# Stepwise swaps in a nanobody against APE_0207

The target was APE_0207, a UPF0148 protein from the archaeon Aeropyrum; the sequence used may be one domain of it. The binding site combined a short loop, an exposed strand edge and one face of a helix. The structures and binding outcomes described here all came from prediction, and none was measured.

Target sequence: MGGEGPGSDDIVKKMAQLMMQGAVMLDKTCPADGLPLFKLKTGDVVCPVHGKVVIVASDEEARDVEVEEIIREVRYRAARNVMKGLEEDNVDTVSKWLGVLETAERILAIRRGSRQGQGSVRGEGRESK

Starting nanobody, 124 residues: QVQLVESGGGLVQAGGSLTLSCVASGRTFSSYDFGWFRQAPGKEREFVAAIDPSGIYINYADSVKGRFTISRDDAKNTVYLQMNSLKPEETAVYYCAAFRIRGLFGGNIIIVYWGQGTQVTVSS

This is the structural model for those sequences.
């Protein structure tokens, strides 16, 4: 858990693959292993060993991230199930999953708006040191 | 939540040794990974060493390999950093960090809790 599983050659190969795919090496490192972090074109941050990582400072932030990732997974599965319903000419399946997809997108949009300080008291730009 | 208190910093001559301690209070010590970081004036905080809950998986920054040793004593809720052959450029505030890695759909969350830091000054 948090280990140094792959060997040195494997790590170098993974970093090279990330850079060839357009990822940008950051000047920050993974807390668990000290390897450079990479930012993907998607905005995701990855460690060559741990894959996609989200670094947070509290249990509350971790829960917020977990909820958001659950909603993103719901969005992904809803879209896939819409396509399955289309393949089967099943309008009820398409209609149900379009509804789920819309709800997931709405939740994600609300969460983005709150983080961007739409009247938020704790706006993301008011960090205290 | 976990609170971390570092100790053992101070002034040491180049080539000398120092042992830092980090006492953790709060939640279950044995479930956390721990690490040591350092920050010299005007620089970003940098990774020094990390140790997993089992004590088996240990990582060091290249600059300290062979000279520094991280260890943990779960009975005392304490993490140690043994620093040997210290160099003047290793003058910094040293921070203990506790962290956990939790799985997600297609990724991981790393939750990091920081200590207050302890000053290490290496004189030439």
């Amino acid at each position: 858990m948090g280990g140094e599983g792959p060997g040195s050659d494997d790590i170098v190969k993974k970093m090279a693959q990330l850079m060839m795919q357009g990822a940008v090496m950051l000047d920050k490192t993974c807390p668990a292993d000290g390897l450079p972090l990479f930012k993907l074109k998607t905005g995701d941050v990855v460690c060559p060993v741990h894959g996609k990582v989200v670094i947070v400072a509290s249990d509350e932030e971790a829960r917020d991230v977990e909820v958001e990732e659950i909603i993103r997974e719901v969005r992904y599965r809803a879209a896939r199930n819409v396509m399955k319903g289309l393949e089967e000419d099943n309008v009820d399946t398409v209609s149900k999953w379009l509804g789920v997809l819309e709800t997931a997108e709405r939740i994600l949009a609300i969460r983005r708006g709150s983080r961007q300080g739409q009247g938020s008291v704790r706006g993301e730009g008011r960090e205290s040191k | 939540q976990v609170q971390l208190v570092e100790s053992g910093g101070g002034l040491v001559q180049a080539g000398g040794s120092l042992t830092l301690s980090c006492v953790a209070s709060g939640r279950t010590f044995s479930s956390y990974d721990f690490g040591w970081f350092r920050q010299a004036p005007g620089k970003e905080r940098e990774f020094v060493a990390a140790i997993d809950p089992s004590g088996i998986y240990i990582n060091y920054a290249d600059s300290v390999k062979g000279r520094f040793t991280i260890s943990r004593d779960d009975a005392k809720n304490t993490v140690y950093l043994q620093m040997n052959s210290l160099k003047p450029e290793e003058t910094a505030v040293y921070y203990c960090a506790a962290f956990r890695i939790r799985g997600l759909f297609g990724g991981n969350i790393i939750i990091v809790y920081w200590g207050q830091g302890t000053q290490v000054t290496v004189s030439s």

Residues are numbered sequentially along each chain, without an antibody numbering scheme. At the start, binder residues 108–112, in the third complementarity-determining loop (CDR3), formed backbone hydrogen bonds with the target strand at Lys52, Val54 and Val56. Other CDR3 residues lay against the helix, while the framework and CDR2 covered the target's Pro31–Gly34 loop.

Each step was compared with the baseline, the best design up to then. Swaps always refer to the binder, and lie in CDR3 unless noted.

## Step 1: Phe105Leu

Phe105 rested on Ile70 and Glu73 of the target helix. Replacing it was predicted to diminish binding, so the baseline stood. Leucine touched target Glu69 and Glu73 but lost Ile70, suggesting that the larger ring was better at reaching this hydrophobic residue.

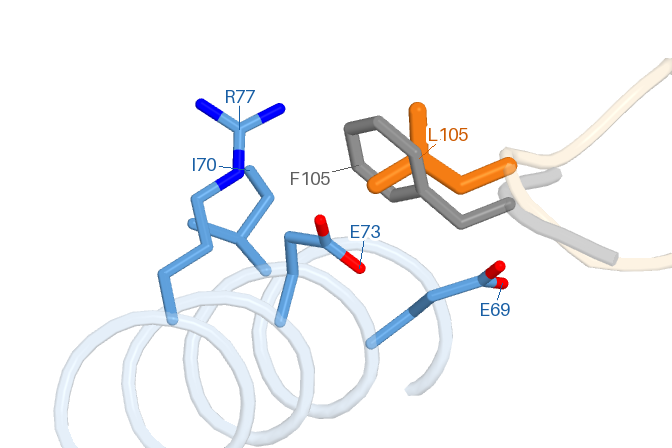
Phe105Leu near target Glu69, Ile70 and Glu73, with the old side chain gray, the new one orange and target residues blue. Only one of the repeated predictions is pictured each time, with dashes for its possible hydrogen bonds; a bond that most other predictions lack is treated as absent in the text.

## Step 2: Ile58Tyr + Ile111Arg + Tyr113Arg

Ile58, in CDR2, had no lasting target contact. Ile111 lay against target Val56, Ser58 and Ala62, and Tyr113 hydrogen-bonded to target Asp59. The result was a large predicted loss, and the swaps were dropped. The complex could not be modelled reliably, leaving no contacts to explain why.

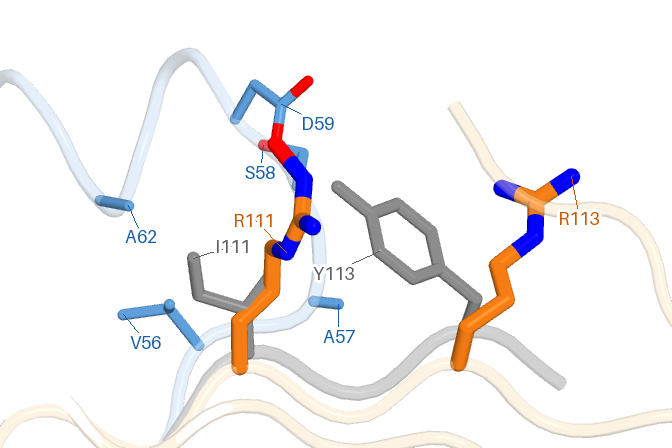
Ile111Arg and Tyr113Arg beside target Val56, Ser58, Asp59 and Ala62.

## Step 3: Tyr57Thr + Gly106Asn + Val112Ile

Tyr57, in CDR2, grazed target Gly3 and Glu4, and Gly106 grazed Lys52. Val112 touched target Pro31 and bonded to Val56 through the backbone. This variant was predicted to bind more tightly and became the baseline.

Thr57 made no consistent contact, and Asn106 only brushed target Lys52 and Glu69. Ile112 and the unchanged Ile110 both gained target Ile55. Fuller hydrophobic packing may have helped, though no swap was isolated.

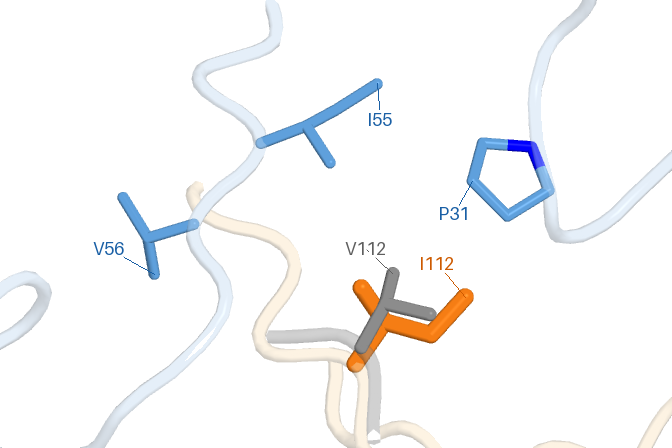
Val112Ile with target Pro31, Ile55 and Val56.

## Step 4: Ile101Leu + Asn108Gly + Tyr113Leu

Ile101 lightly touched target Ala32 and His50. Asn108 hydrogen-bonded to the target's His50 backbone and paired with its strand, while Tyr113 bonded to Asp59. The set was predicted to be very harmful and was discarded. No dependable binding arrangement emerged. Glycine's flexibility could have loosened the strand pairing, but that is conjecture.

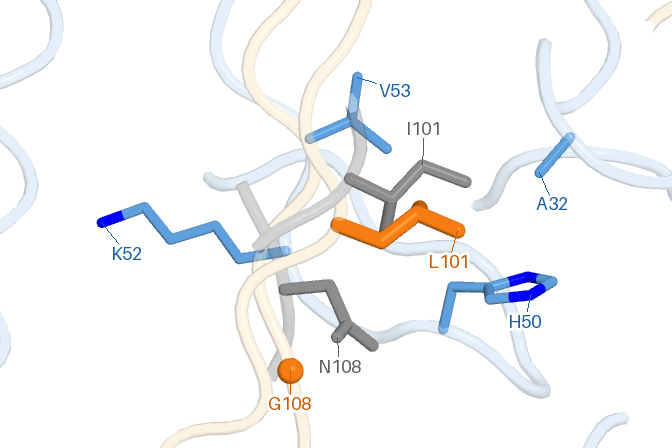
Asn108Gly and Ile101Leu near target Ala32, His50, Lys52 and Val53.

## Step 5: Phe99Ile

Phe99 covered Pro31 and Ala32 in the target loop. The swap was predicted to boost binding and was kept.

Isoleucine retained only Pro31. Binder Glu44 gained a salt bridge to target Lys28, and Tyr113 packed against target Asp59, while other contacts with target Ala32 and Ile55 disappeared. The smaller side chain perhaps let the nanobody settle differently, but the contacts gave no clear explanation.

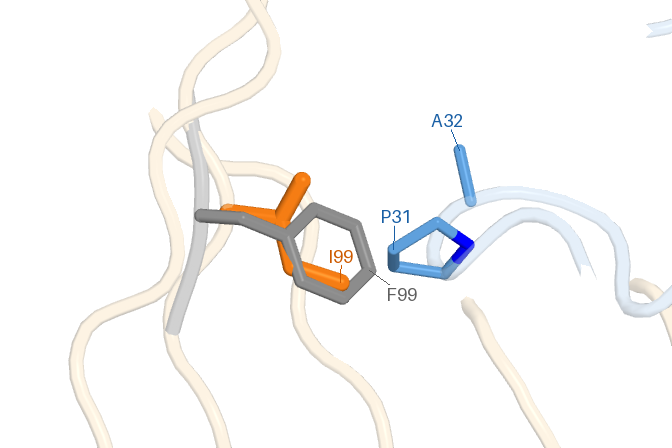
Phe99Ile beside target Pro31 and Ala32.

## Step 6: Gly107Phe

Gly107 only skimmed target Lys52. Predicted binding was essentially unchanged, and the baseline kept glycine. The ring spread across target Lys52, Val54, Val65 and Glu69, so there was room for it, but extra contact did not automatically bring a gain.

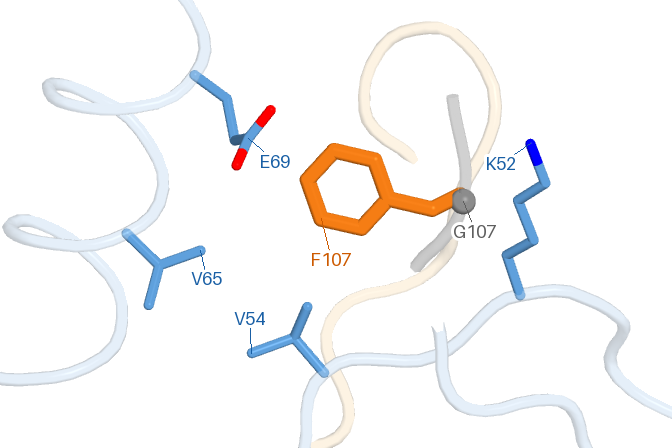
Gly107Phe among target Lys52, Val54, Val65 and Glu69.

## Step 7: Phe105Tyr + Ile110His

Phe105 lay on target Ile70 and Glu73, and Ile110 pressed against Pro31 and Val53 from within the paired strand. The variant was predicted to bind much more weakly and was set aside.

Tyr105 traded target Ile70 for a hydrogen bond to Arg77. His110 kept the old contacts but put a polar ring in a hydrophobic spot. Either change could have been costly.

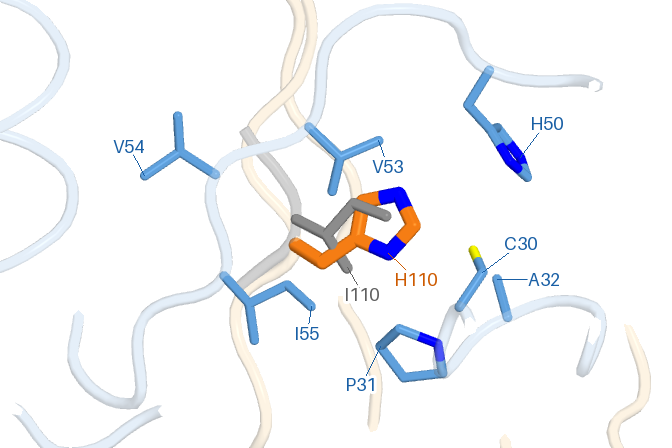
Ile110His facing target Pro31, His50, Val53 and Ile55.

## Step 8: Ile111Leu + Ile112Val

Ile111 contacted target Val56, Ser58 and Ala62; Ile112 contacted Pro31 and Ile55. The pair was predicted to be harmless but offered no advantage, so it was not kept. Leu111 shifted from target Ala62 toward Ala57 and Asp59, and Val112 lost Ile55. Both remained hydrophobic and the backbone bond survived, which may explain the tolerance.

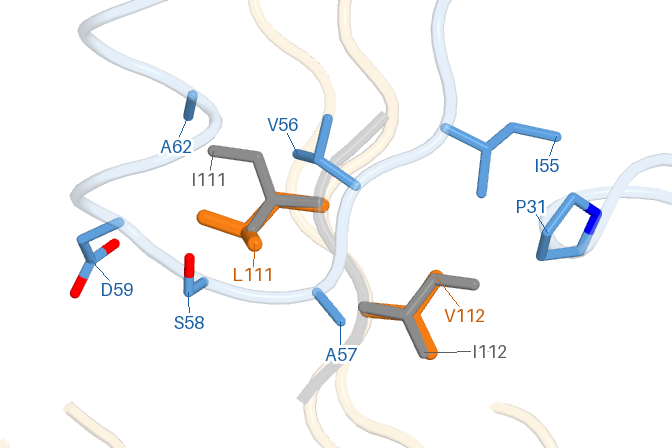
Ile111Leu and Ile112Val along target Pro31, Ile55–Asp59 and Ala62.

## Step 9: Asn108Ile + Ile110Phe

Asn108 bonded to the target's His50 backbone, and Ile110 sat on Pro31 and Val53. Predicted binding stayed about level, as did the baseline.

Ile108 replaced that hydrogen bond with packing on target His50 and Val53. Phe110 additionally reached target Cys30, Ala32, His50 and Ile55. The strand pairing held, and the new packing may have offset the lost bond.

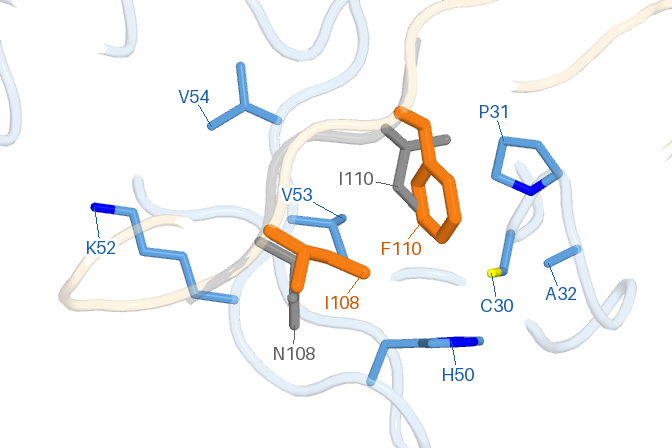
Ile110Phe and Asn108Ile near target Cys30–Ala32, His50 and Val53.

## Step 10: Asp33Tyr + Gly107Gln + Ile110Phe

Binder Asp33, in CDR1, brushed target Ala32, Gly107 brushed Lys52, and Ile110 met Pro31 and Val53. The prediction showed no real change, and none was adopted. Tyr33 leaned on target Ala32, Gln107 hydrogen-bonded to Glu69, and Phe110 again spread widely. Position 110 apparently had room for a nonpolar ring.

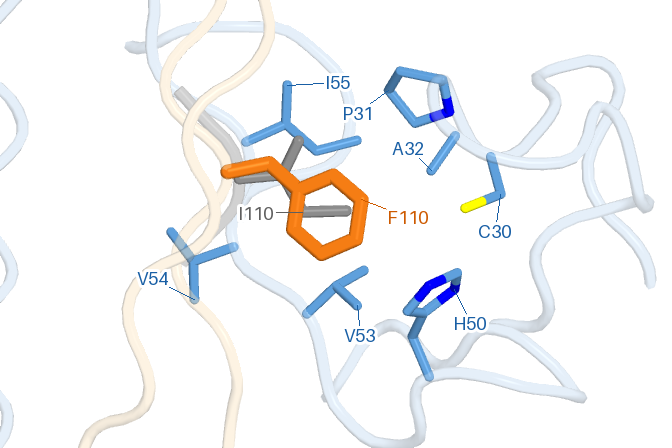
Ile110Phe with target Cys30, Pro31, His50, Val53 and Ile55.

## Step 11: Asn59Met + Asn108Tyr + Ile111Lys

Asn59, in CDR2, touched target Asp33. Asn108 bonded to the target's His50 backbone, and Ile111 covered Val56, Ser58 and Ala62. A large predicted loss ruled the set out.

Met59 kept its contact, Tyr108 lost the His50 bond, and Lys111 left Ala62. Binder Glu44 also lost its salt bridge. Lysine may have suited the largely nonpolar patch poorly, though the blame could not be assigned.

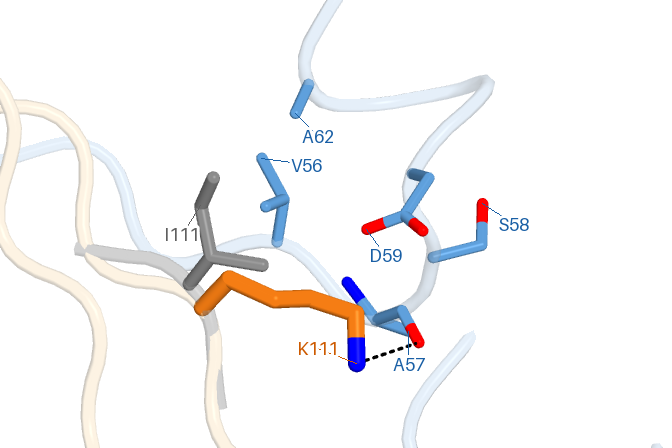
Ile111Lys over target Val56, Ala57, Ser58 and Ala62.

## Step 12: Asn108Asp + Ile110Val

Asn108 and Ile110 both paired with the target strand, their side chains meeting His50 and Pro31/Val53, respectively. These modest swaps were predicted to diminish binding sharply and were rejected.

Val110 kept its contacts and added target Ile55, but Asp108 lost the His50 bond. Step 9 had tolerated that loss, so the cause may instead have been a charge with no compensating packing, or valine's smaller size.

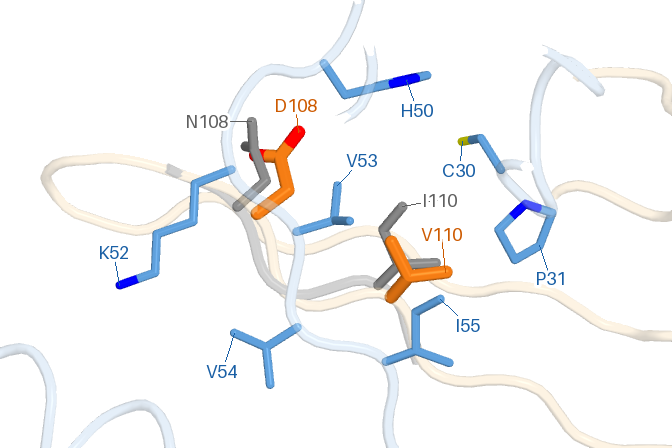
Ile110Val and Asn108Asp near target Pro31, His50, Val53 and Ile55.

## Step 13: Gly107Phe + Ile109Leu

Gly107 hardly touched target Lys52, while Ile109 lay on Val65 and Glu66 of the helix. Together the swaps were predicted to be helpful, and both entered the baseline.

Phe107 repeated its step 6 contacts, Leu109 added target Val54, Val56 and Ala62, and binder Asn106 now hydrogen-bonded to target Glu69. Phe107 alone had been neutral, so leucine probably made the difference by filling the space between strand and helix, possibly with the ring's help.

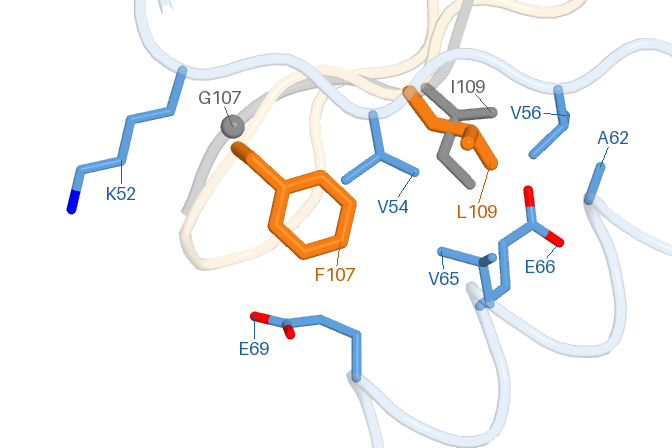
Ile109Leu and Gly107Phe against target Lys52, Val54, Val56, Ala62, Val65 and Glu69.

## Step 14: Phe105Ser + Asn106Tyr + Ile111Ser

Phe105 covered target Glu69, Ile70 and Glu73, Asn106 bonded to Glu69, and Ile111 touched Val56 and Ala62. The outcome was a predicted loss, so the baseline held. Ser105 lost steady contact, and Tyr106 and Ser111 merely grazed the target. Reduced packing and the missing Glu69 bonds plausibly both contributed.

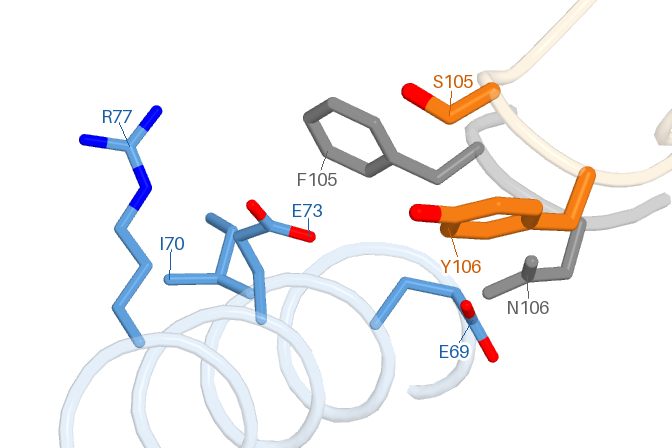
Asn106Tyr and Phe105Ser beside target Glu69, Ile70 and Glu73.

## Step 15: Phe105Leu + Ile112Phe + Tyr113Phe

Phe105 lay on the target helix, Ile112 on Pro31 and Ile55, and Tyr113 bonded to Asp59. This combination was predicted to bind far more weakly and was dropped.

Leu105 kept only target Glu73, Phe112 moved off Pro31, and Phe113 lacked the hydroxyl to bond with Asp59. Binder Arg100 gained a salt bridge to that aspartate, but Glu44 lost its own. The other swaps probably compounded the penalty seen in step 1.

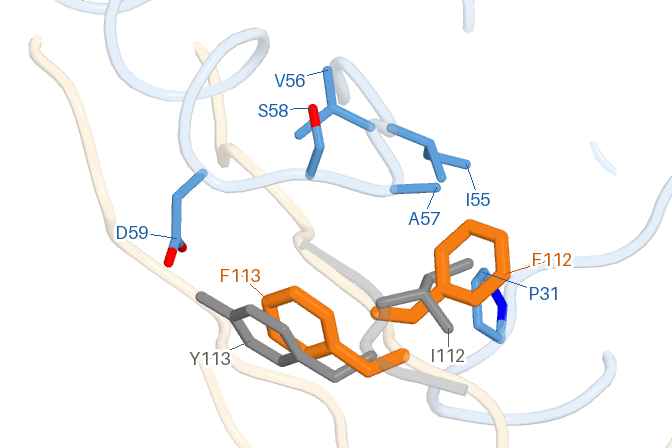
Ile112Phe and Tyr113Phe along target Pro31 and Ile55–Asp59.

## Step 16: Ile111Leu + Ile112Glu

Ile111 met target Val56 and Ala62, and Ile112 met Pro31 and Ile55. The pair was predicted to be harmful and was not retained.

Leu111 shifted as in step 8, and Glu112 lost Pro31. Binder Glu44 left target Lys28 and approached the like-charged Asp27. Since Leu111 had been tolerated earlier, glutamate on a hydrophobic patch was the likelier cause.

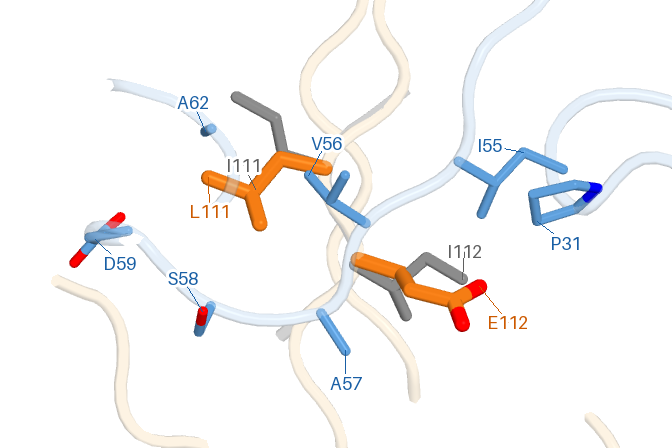
Ile111Leu and Ile112Glu near target Pro31, Ile55, Val56 and Asp59.

## Step 17: Phe107Asp + Ile110Val + Tyr113Phe

Phe107 spanned target Lys52, Val54, Val65 and Glu69. Ile110 contacted Pro31, Val53 and Ile55, and Tyr113 bonded to Asp59. The predicted loss was large, and the baseline remained.

Asp107 formed a salt bridge with target Lys52 but sat near Glu69, which lost its side-chain hydrogen bond with binder Asn106. Val110 kept its contacts, while Phe113 lost the Asp59 bond. Charge repulsion may have contributed, although Val110 and Phe113 had each appeared in other large losses.

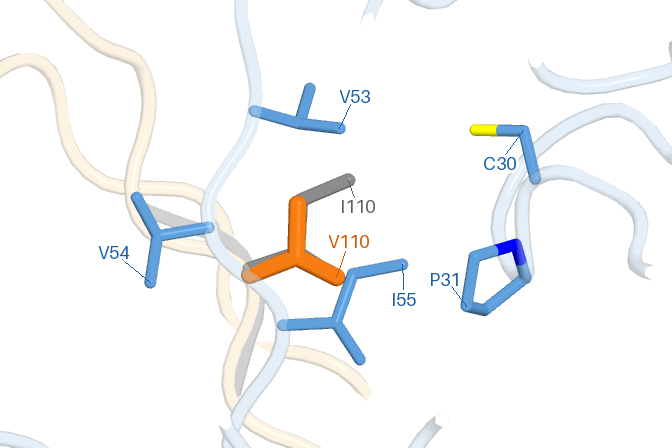
Ile110Val beside target Pro31, Val53 and Ile55.

## The final design

The best design came from step 13 and carried Tyr57Thr + Phe99Ile + Gly106Asn + Gly107Phe + Ile109Leu + Val112Ile. It was predicted to bind far more tightly than the starting nanobody, with a confidently modelled interface.

Final sequence: QVQLVESGGGLVQAGGSLTLSCVASGRTFSSYDFGWFRQAPGKEREFVAAIDPSGITINYADSVKGRFTISRDDAKNTVYLQMNSLKPEETAVYYCAAIRIRGLFNFNLIIIYWGQGTQVTVSS

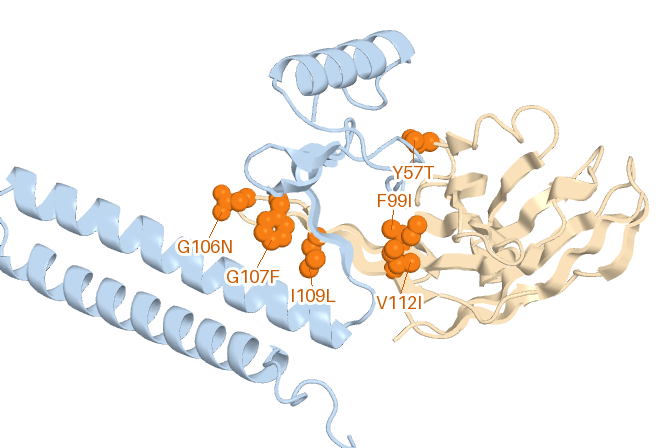
The final complex, with the target pale blue, the binder pale orange and side chains that differ from the start as orange spheres.

## What this target wants

The predictions favored a CDR3 strand, binder residues 108–112, paired with target Lys52, Val54 and Val56 and lined with hydrophobic side chains. On one face, Ile or Phe at 110 and Ile or Val at 112 covered the patch around target Pro31. On the other, Leu109 and Ile or Leu at 111 met Val56 and its neighbors, with room for Phe107 alongside.

Around that core, the models preferred Phe to Leu at binder position 105, against target Ile70, and Ile to Phe at 99, against Pro31. Position 108 accepted Asn, or Ile alongside Phe110. The best model also had hydrogen bonds from Asn106 to target Glu69 and from Tyr113 to target Asp59.

The predictions argued against charged or polar side chains at binder positions 110–112, Val at 110, Asp at 107, Gly, Tyr or Asp at 108, and replacing Tyr113. These warnings all came from combined swaps, so each remains tentative.